# Reading a Binder Interface, One Substitution at a Time

Target, a DNA-binding protein from Niallia (possibly one domain of it): MISISNEKELRSYIQDQLLFTSEAAELLECSRQAISLAVKNGTLEPVKDTGKERLFLRSDINAYKERRSRK

Starting binder, a 74-residue minibinder: MLSPEEKKKLAIKIAIERFKAGEDPLIALYIVARLISPGDKPKIRKKLKKMEKKAKKIKDEKEMEKLAKEFFNQ

In silico complex, binder last:
């Protein structure tokens, strides 16, 4: 568990945990189009998905990567 | 190390800031809740679903503060 001692550390942690689609694609070593398909199919869920912005949690991306590896 | 109460107060503050920046109240709460709470995703979703009607009525910072306090202090 990451130790968070103050507001600055919490805010930095939060920023580091939110990923744009391009960053998620880099972590998963796949195209952005593959990410979009996974979202459409319900196999990956963004934490925010508006017309202007789509964000993922790093933990959700890592969990998806683990699920993909086990298959 | 931040205490649970300190984390809660900061969570409320950050959710309000995200709202002030233009983010939907429910999205702001969901993002912050998922990041700071070790609770599982279904519990957070269930709490937010109970607040949907209130969240649609939110028009200013004071109303958002009340909603965030209700969510994180339950």
């Amino acid at each position: 568990m990451i130790s968070i001692s103050n507001e600055k550390e919490l805010r930095s942690y939060i920023q580091d945990q939110l990923l744009f689609t391009s960053e998620a694609a880099e972590l998963l070593e796949c195209s952005r189009q593959a990410i979009s398909l996974a979202v459409k199919n319900g196999t990956l869920e963004p934490v925010k998905d508006t017309g202007k912005e789509r964000l993922f949690l790093r933990s959700d991306i890592n969990a998806y990567k683990e699920r993909r590896s086990r298959k | 190390m931040l205490s649970p109460e300190e984390k809660k107060k900061l969570a409320i503050k950050i959710a309000i800031e995200r709202f002030k920046a233009g983010e939907d109240p429910l999205i702001a709460l969901y993002i912050v809740a998922r990041l700071i709470s070790p609770g599982d995703k279904p519990k957070i979703r269930k709490k937010l679903k109970k607040m949907e009607k209130k969240a649609k009525k939110i028009k200013d910072e004071k109303e958002m503060e009340k909603l965030a306090k209700e969510f994180f202090n339950q």

Every structure and binding effect described here is a computer prediction; nothing was measured in a laboratory.

The site on the target mixes two characters. A nonpolar patch runs through L10, I14, L18, V47, L55 and L57. Around it sit charges: acidic E7, E45 and D60, basic R11 and K48. The binder meets this surface with a loop near its start and three helices. The starting design is the first baseline, and each variant is compared with the baseline of its moment.

## 1. Helix 1, position 17

Problem: Binder E17 forms a salt bridge with target R11. What happens with the substitution E17->N, which keeps polarity but removes the charge?

Solution: The variant underperforms the baseline in silico by a wide margin, so the baseline stays. The model no longer settles on a reliable placement, leaving no new contacts to read. A likely reason is that neutral asparagine cannot pair with R11's positive charge.

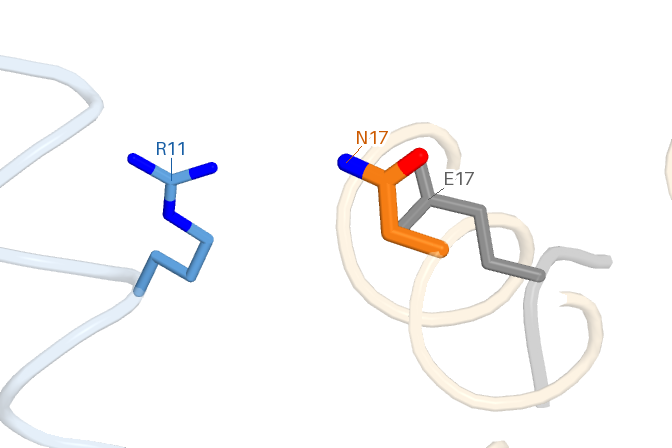
E17->N beside target R11, with the old side chain in gray, the new one in orange and the target in blue. Throughout, dashed lines are the polar contacts of just the one model drawn; a bond that most other predictions lack is treated as absent in the text.

## 2. Helix 1, position 17, and helix 2, position 34

Problem: Binder E17 pairs with target R11, while binder R34 rests against target L57 and forms a salt bridge with D60. What do E17->L and R34->Q do together?

Solution: The pair is predicted to destabilize the complex severely, and the baseline is kept. No trustworthy pose emerges. Both substitutions remove a charge that had an opposite partner, which probably hurts, but the variant cannot divide the blame.

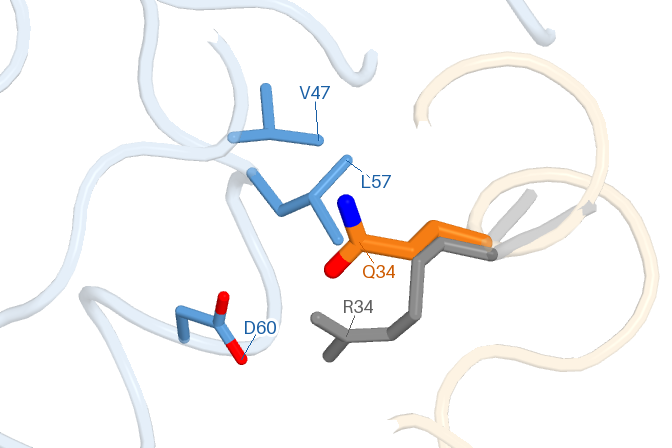
R34->Q laid onto the earlier design's pose, with target V47, L57 and D60.

## 3. Helix 1, position 13

Problem: Binder K13 forms a salt bridge with target E7 but also lies near the like charge of R11. What does K13->Q change?

Solution: Almost nothing: the variant performs level with the baseline in silico, and the baseline is retained. Q13 makes only slight contact with E7 and R11. Perhaps losing the attraction to E7 is offset by losing the repulsion from R11.

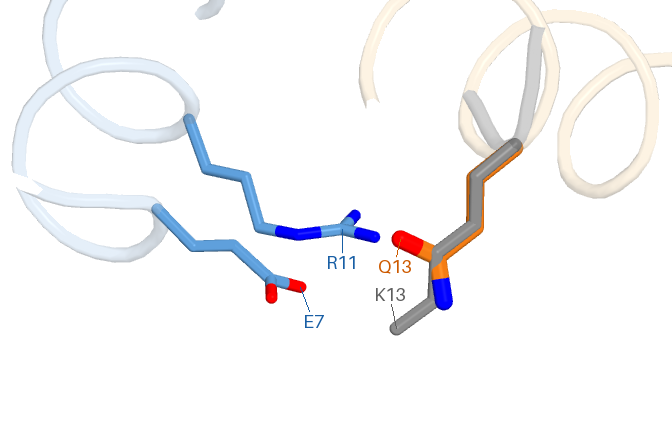
K13->Q with target E7 and R11.

## 4. Helix 2, positions 27 and 31

Problem: Binder I27 lies against target K48, and binder I31 against L18, V47 and K48. Can other nonpolar side chains serve, as in I27->V with I31->M?

Solution: This variant falls far below the baseline in silico, which therefore stands. The predicted placement becomes unreliable. Valine is smaller than isoleucine and methionine is more flexible, so the fit may suffer, though which substitution matters more is unresolved.

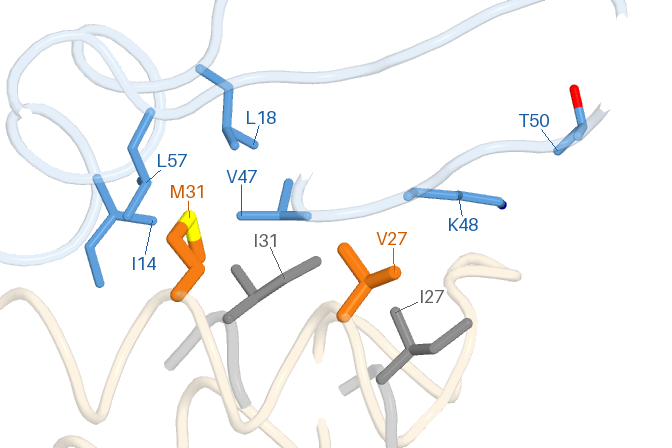
I27->V and I31->M with target I14, L18, V47, K48, T50 and L57.

## 5. The first loop, position 2

Problem: Binder L2 touches target I4, S5 and N6, and its backbone hydrogen-bonds with the backbone of I4. Does L2->Y, a larger aromatic residue, suit this spot?

Solution: It is predicted to destabilize the complex strongly, and the baseline does not change. The model finds no dependable arrangement. Tyrosine's bulk is a plausible culprit where leucine was already in close contact.

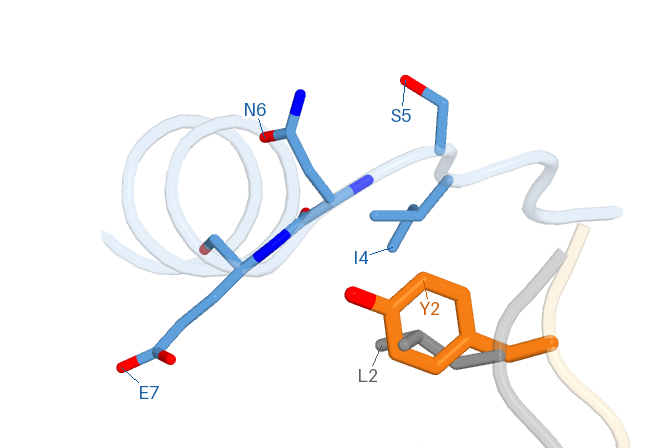
L2->Y with target I4, S5, N6 and E7.

## 6. The first loop, position 2, and helix 2, position 35

Problem: Binder L2 covers target I4, S5 and N6, and binder L35 covers I14, Q17, L18 and L57. What follows from L2->N with L35->E?

Solution: The variant underperforms in silico by a large margin; the baseline carries on. Its pose cannot be trusted. Both substitutions trade a nonpolar side chain for a polar one, and E35 would put a charge near mostly nonpolar neighbors, a likely cost. Their separate effects stay unknown.

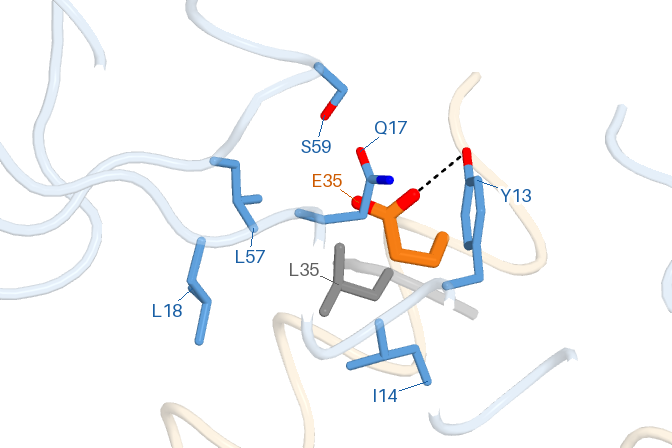
L35->E with target Y13, I14, Q17, L18, L57 and S59.

## 7. Helix 2, position 27

Problem: Binder I27 rests on target K48. What does I27->M do by itself?

Solution: Alone, it is enough to be predicted to destabilize the complex greatly, so the baseline remains. No stable placement is recovered. Methionine is nonpolar too, so polarity is not the issue; its unbranched, flexible chain may fit less well.

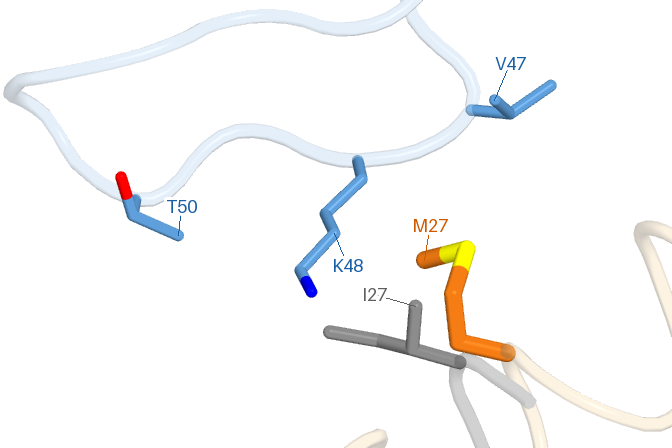
I27->M with target V47, K48 and T50.

## 8. Helix 1, position 18, and helix 3, position 41

Problem: Binder R18 sits near the like charge of target K48, while binder K41 forms a salt bridge with E45. What do R18->L and K41->L do together?

Solution: Far from helping, the pair lags well behind the baseline in silico, and the baseline holds. The model gives no firm pose. Removing R18's charge should relieve repulsion, so the lost attraction between K41 and E45 is one candidate cause, not a proven one.

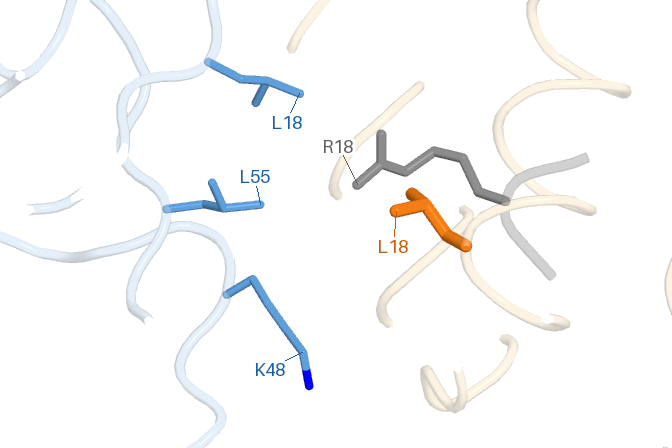
R18->L with target L18, K48 and L55.

## 9. Helix 2, position 34, and helix 3, position 45

Problem: Binder R34 touches target L57 and pairs with D60; binder R45 pairs with E45. What happens with R34->L and R45->N?

Solution: The complex is predicted to be heavily destabilized, leaving the baseline in place. Again the placement is uncertain. Two positive charges facing acids are gone, which probably weakens the attraction, but neither loss is isolated.

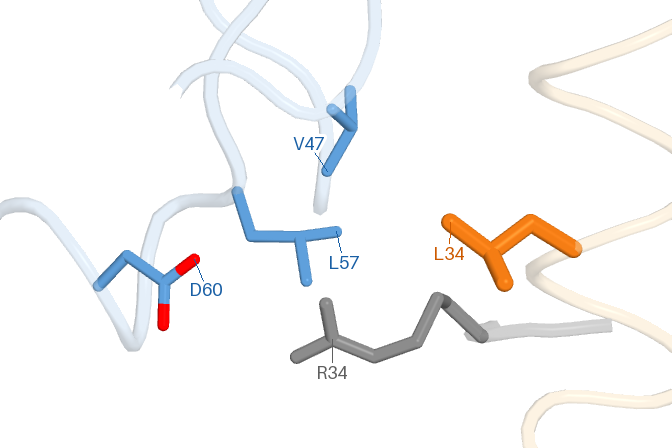
R34->L with target V47, L57 and D60.

## 10. Helix 1, position 17

Problem: Binder E17 pairs with target R11. What if the acid is kept but shortened, E17->D?

Solution: The variant outperforms the baseline in silico and becomes the new baseline. D17 keeps the salt bridge with R11. Elsewhere, the backbone of binder M1 gains a hydrogen bond to target S5, and K13 now rests against E7. Retaining the negative charge fits the result; why the shorter acid does better is not clear from the contacts.

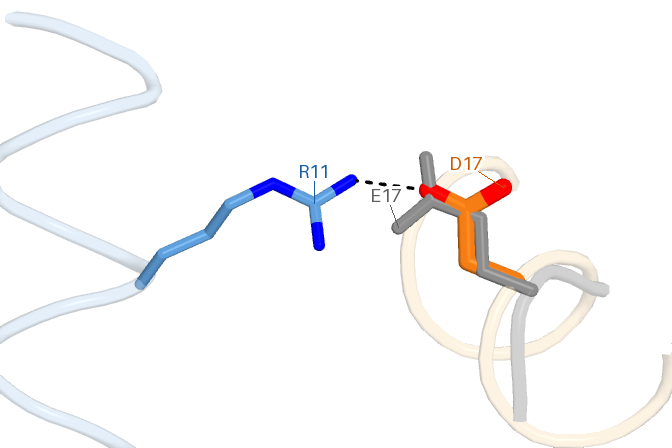
E17->D with target R11.

## 11. Helix 2, position 31

Problem: Binder I31 lies against target L18, V47 and K48. Is the slightly smaller valine sufficient, as in I31->V?

Solution: The prediction says no: the variant underperforms by a wide margin, and the baseline persists. The model cannot place it with confidence. Valine's smaller size probably leaves the nonpolar surface less well filled.

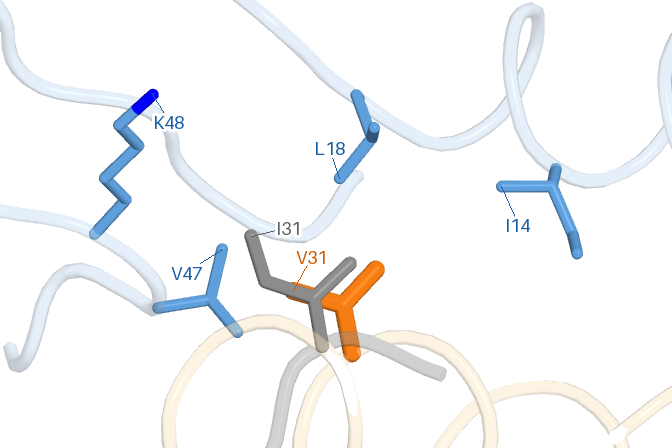
I31->V with target I14, L18, V47 and K48.

## 12. Helix 1, position 17

Problem: Binder D17 holds a salt bridge with target R11. What does reversing its charge, D17->R, do?

Solution: It is predicted to destabilize the complex drastically, so the baseline is unaltered. There is no credible pose to inspect. Arginine facing arginine would likely turn attraction into repulsion.

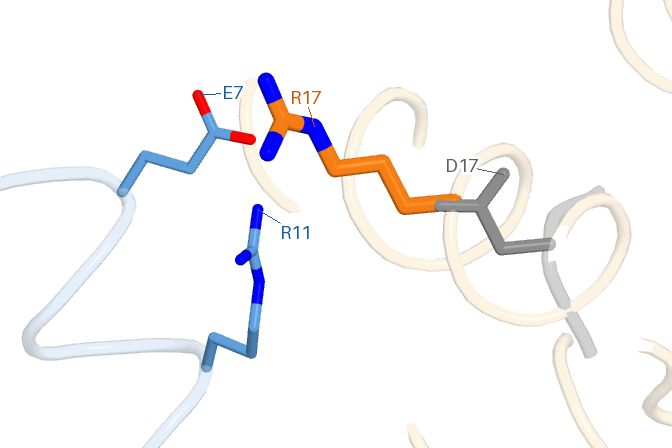
D17->R with target E7 and R11.

## 13. Helix 2, positions 27 and 30

Problem: Binder I27 rests on target K48, and binder Y30 on V47. What do I27->P and Y30->K do together?

Solution: In silico the variant falls far short, and the baseline survives. The binder shifts on the target: P27 touches L18, K30 touches V47 and L57, D24 gains a salt bridge with K48, A28 reaches I14 and I31 reaches Y13. The M1 hydrogen bond to S5 and E23's contact with K48 disappear, as does R18's unfavorable closeness to K48. These mixed changes do not explain so large a drop, and the two substitutions cannot be separated.

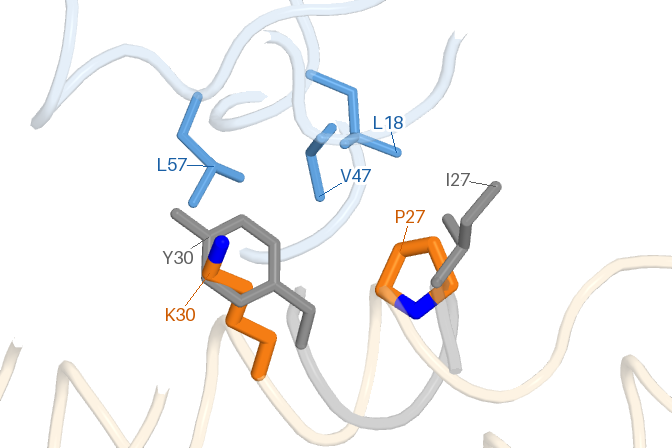
I27->P and Y30->K, with the old binder laid onto the new pose, and target L18, V47 and L57.

## 14. Helix 1, position 10

Problem: Binder L10 touches target E7 and L10. What does the charged L10->K do there?

Solution: The variant is predicted to destabilize the complex strongly; the baseline is kept. K10 still touches E7 but loses target L10, and M1's hydrogen bond to S5 vanishes. Lysine's charge is probably a poor match for a leucine neighbor, even with an acid nearby.

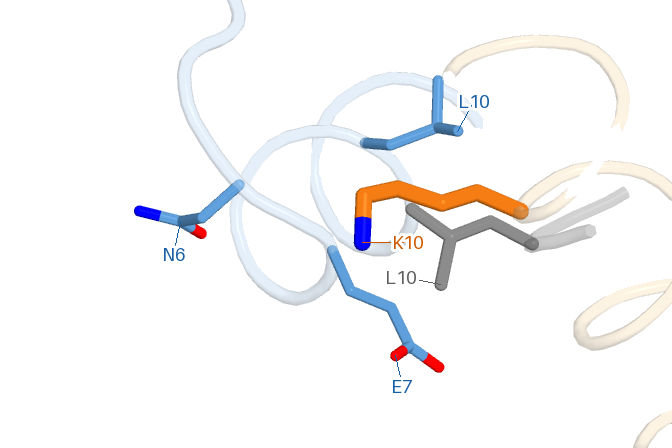
L10->K with target N6, E7 and L10.

## 15. Helix 1, position 7, and helix 2, position 28

Problem: Neither binder K7 nor binder A28 makes a steady contact with the target. What do K7->L and A28->T do?

Solution: Together they outperform the baseline in silico and supply the next one. The binder shifts: L7 meets target L10, T28 grazes I14, I27 now touches L18 and V47, and D24 gains a salt bridge with K48. M1's hydrogen bond to S5 and E23's contact with K48 are lost, along with R18's closeness to K48. Added nonpolar contact may help, but credit cannot be split between the substitutions.

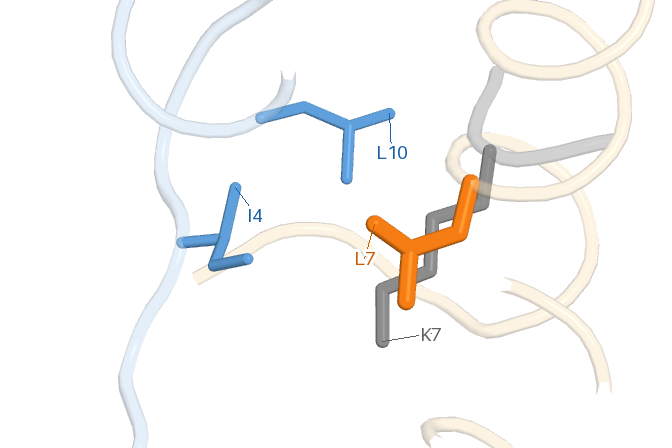
K7->L with target I4 and L10.

## 16. Helix 1, position 13, and helix 3, position 41

Problem: Binder K13 touches and pairs with target E7; binder K41 pairs with E45 and D60. Can histidine replace both, as K13->H and K41->H?

Solution: The variant trails the baseline in silico by a wide gap, so no change is carried forward. Its placement is unreliable. Histidine is mostly uncharged near neutral pH, so it likely pairs less well with acids; the shares of the two positions remain unknown.

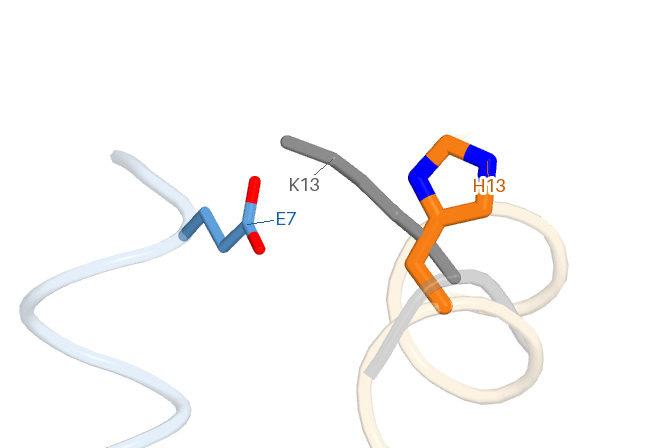
K13->H with target E7.

## 17. The first loop, position 2, and helix 3, position 45

Problem: Binder L2 touches target I4, S5 and N6 and shares a backbone hydrogen bond with I4; binder R45 touches and pairs with E45. What do L2->K and R45->E do?

Solution: A large destabilization is predicted, and the baseline stays put. K2 keeps the backbone bond but touches only S5. E45 of the binder now lies near target E45 and D60, all negative, and K41 loses its salt bridge with target E45. Repulsion between like charges is a probable contributor, though L2->K may add to the loss.

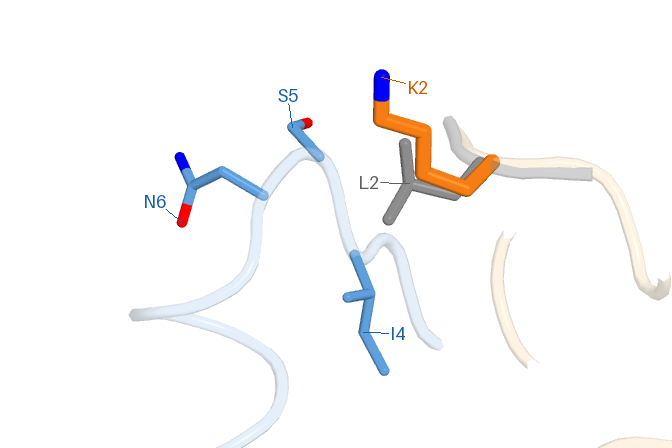
L2->K with target I4, S5 and N6.

## 18. Helix 2, position 31

Problem: Binder I31 now touches target Y13, I14, Q17, L18 and L57. Does I31->L, equal in size but different in shape, do as well?

Solution: It underperforms in silico, plainly though less severely than many variants above, and the baseline is unchanged. L31 keeps I14, L18 and L57 but loses Y13 and Q17, and binder V32 loses I14. The different branching probably fits this surface less closely.

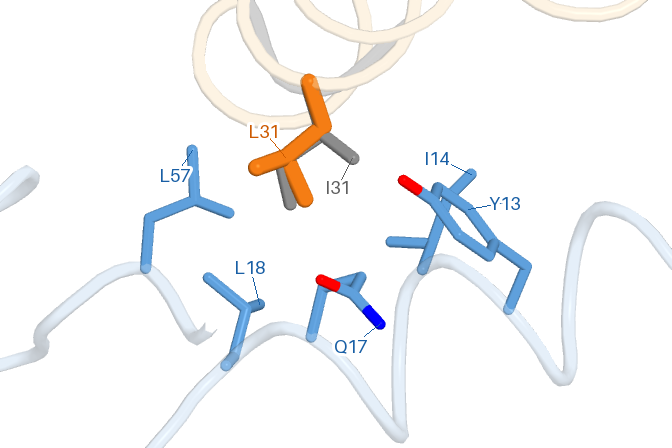
I31->L with target Y13, I14, Q17, L18 and L57.

## The best design and what this target wants

The best design carries E17->D, K7->L and A28->T, and is predicted to bind better than the start: MLSPEELKKLAIKIAIDRFKAGEDPLITLYIVARLISPGDKPKIRKKLKKMEKKAKKIKDEKEMEKLAKEFFNQ

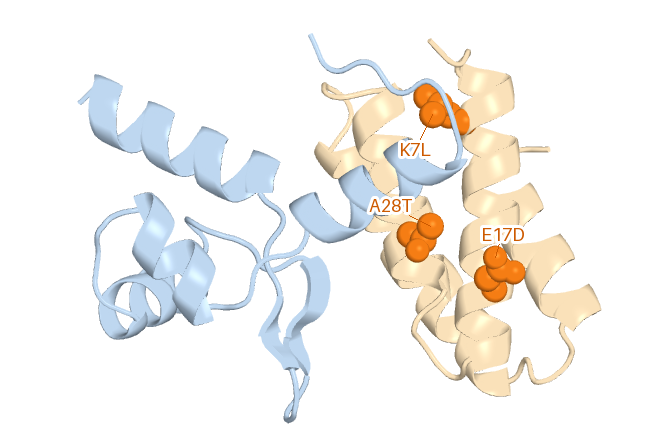
The whole final complex, target in pale blue and binder in pale orange, with the side chains that differ from the start as orange spheres.

The predictions favor an acid at binder position 17, facing target R11: aspartate does better than glutamate, while asparagine and arginine each fail alone. On helix 2, they favor isoleucine at 27 and 31 over the nonpolar alternatives tried, so shape seems to matter as well as greasiness. Leucine is favored at position 10, against target E7 and L10, and at position 2, where tyrosine alone does badly.

Other lessons are softer. Positive charges at 34, 41 and 45 suit target E45 and D60, but they were replaced only in pairs. Leucine at 35 and tyrosine at 30 also look worth keeping, on similarly shared evidence. Leucine at 7 and threonine at 28 are favored as a pair. Position 13 tolerates glutamine in the original setting, so its salt bridge seems less critical.

What to avoid, then, is placing charge against the nonpolar patch, setting like charges face to face, or assuming that one nonpolar side chain can stand in for another.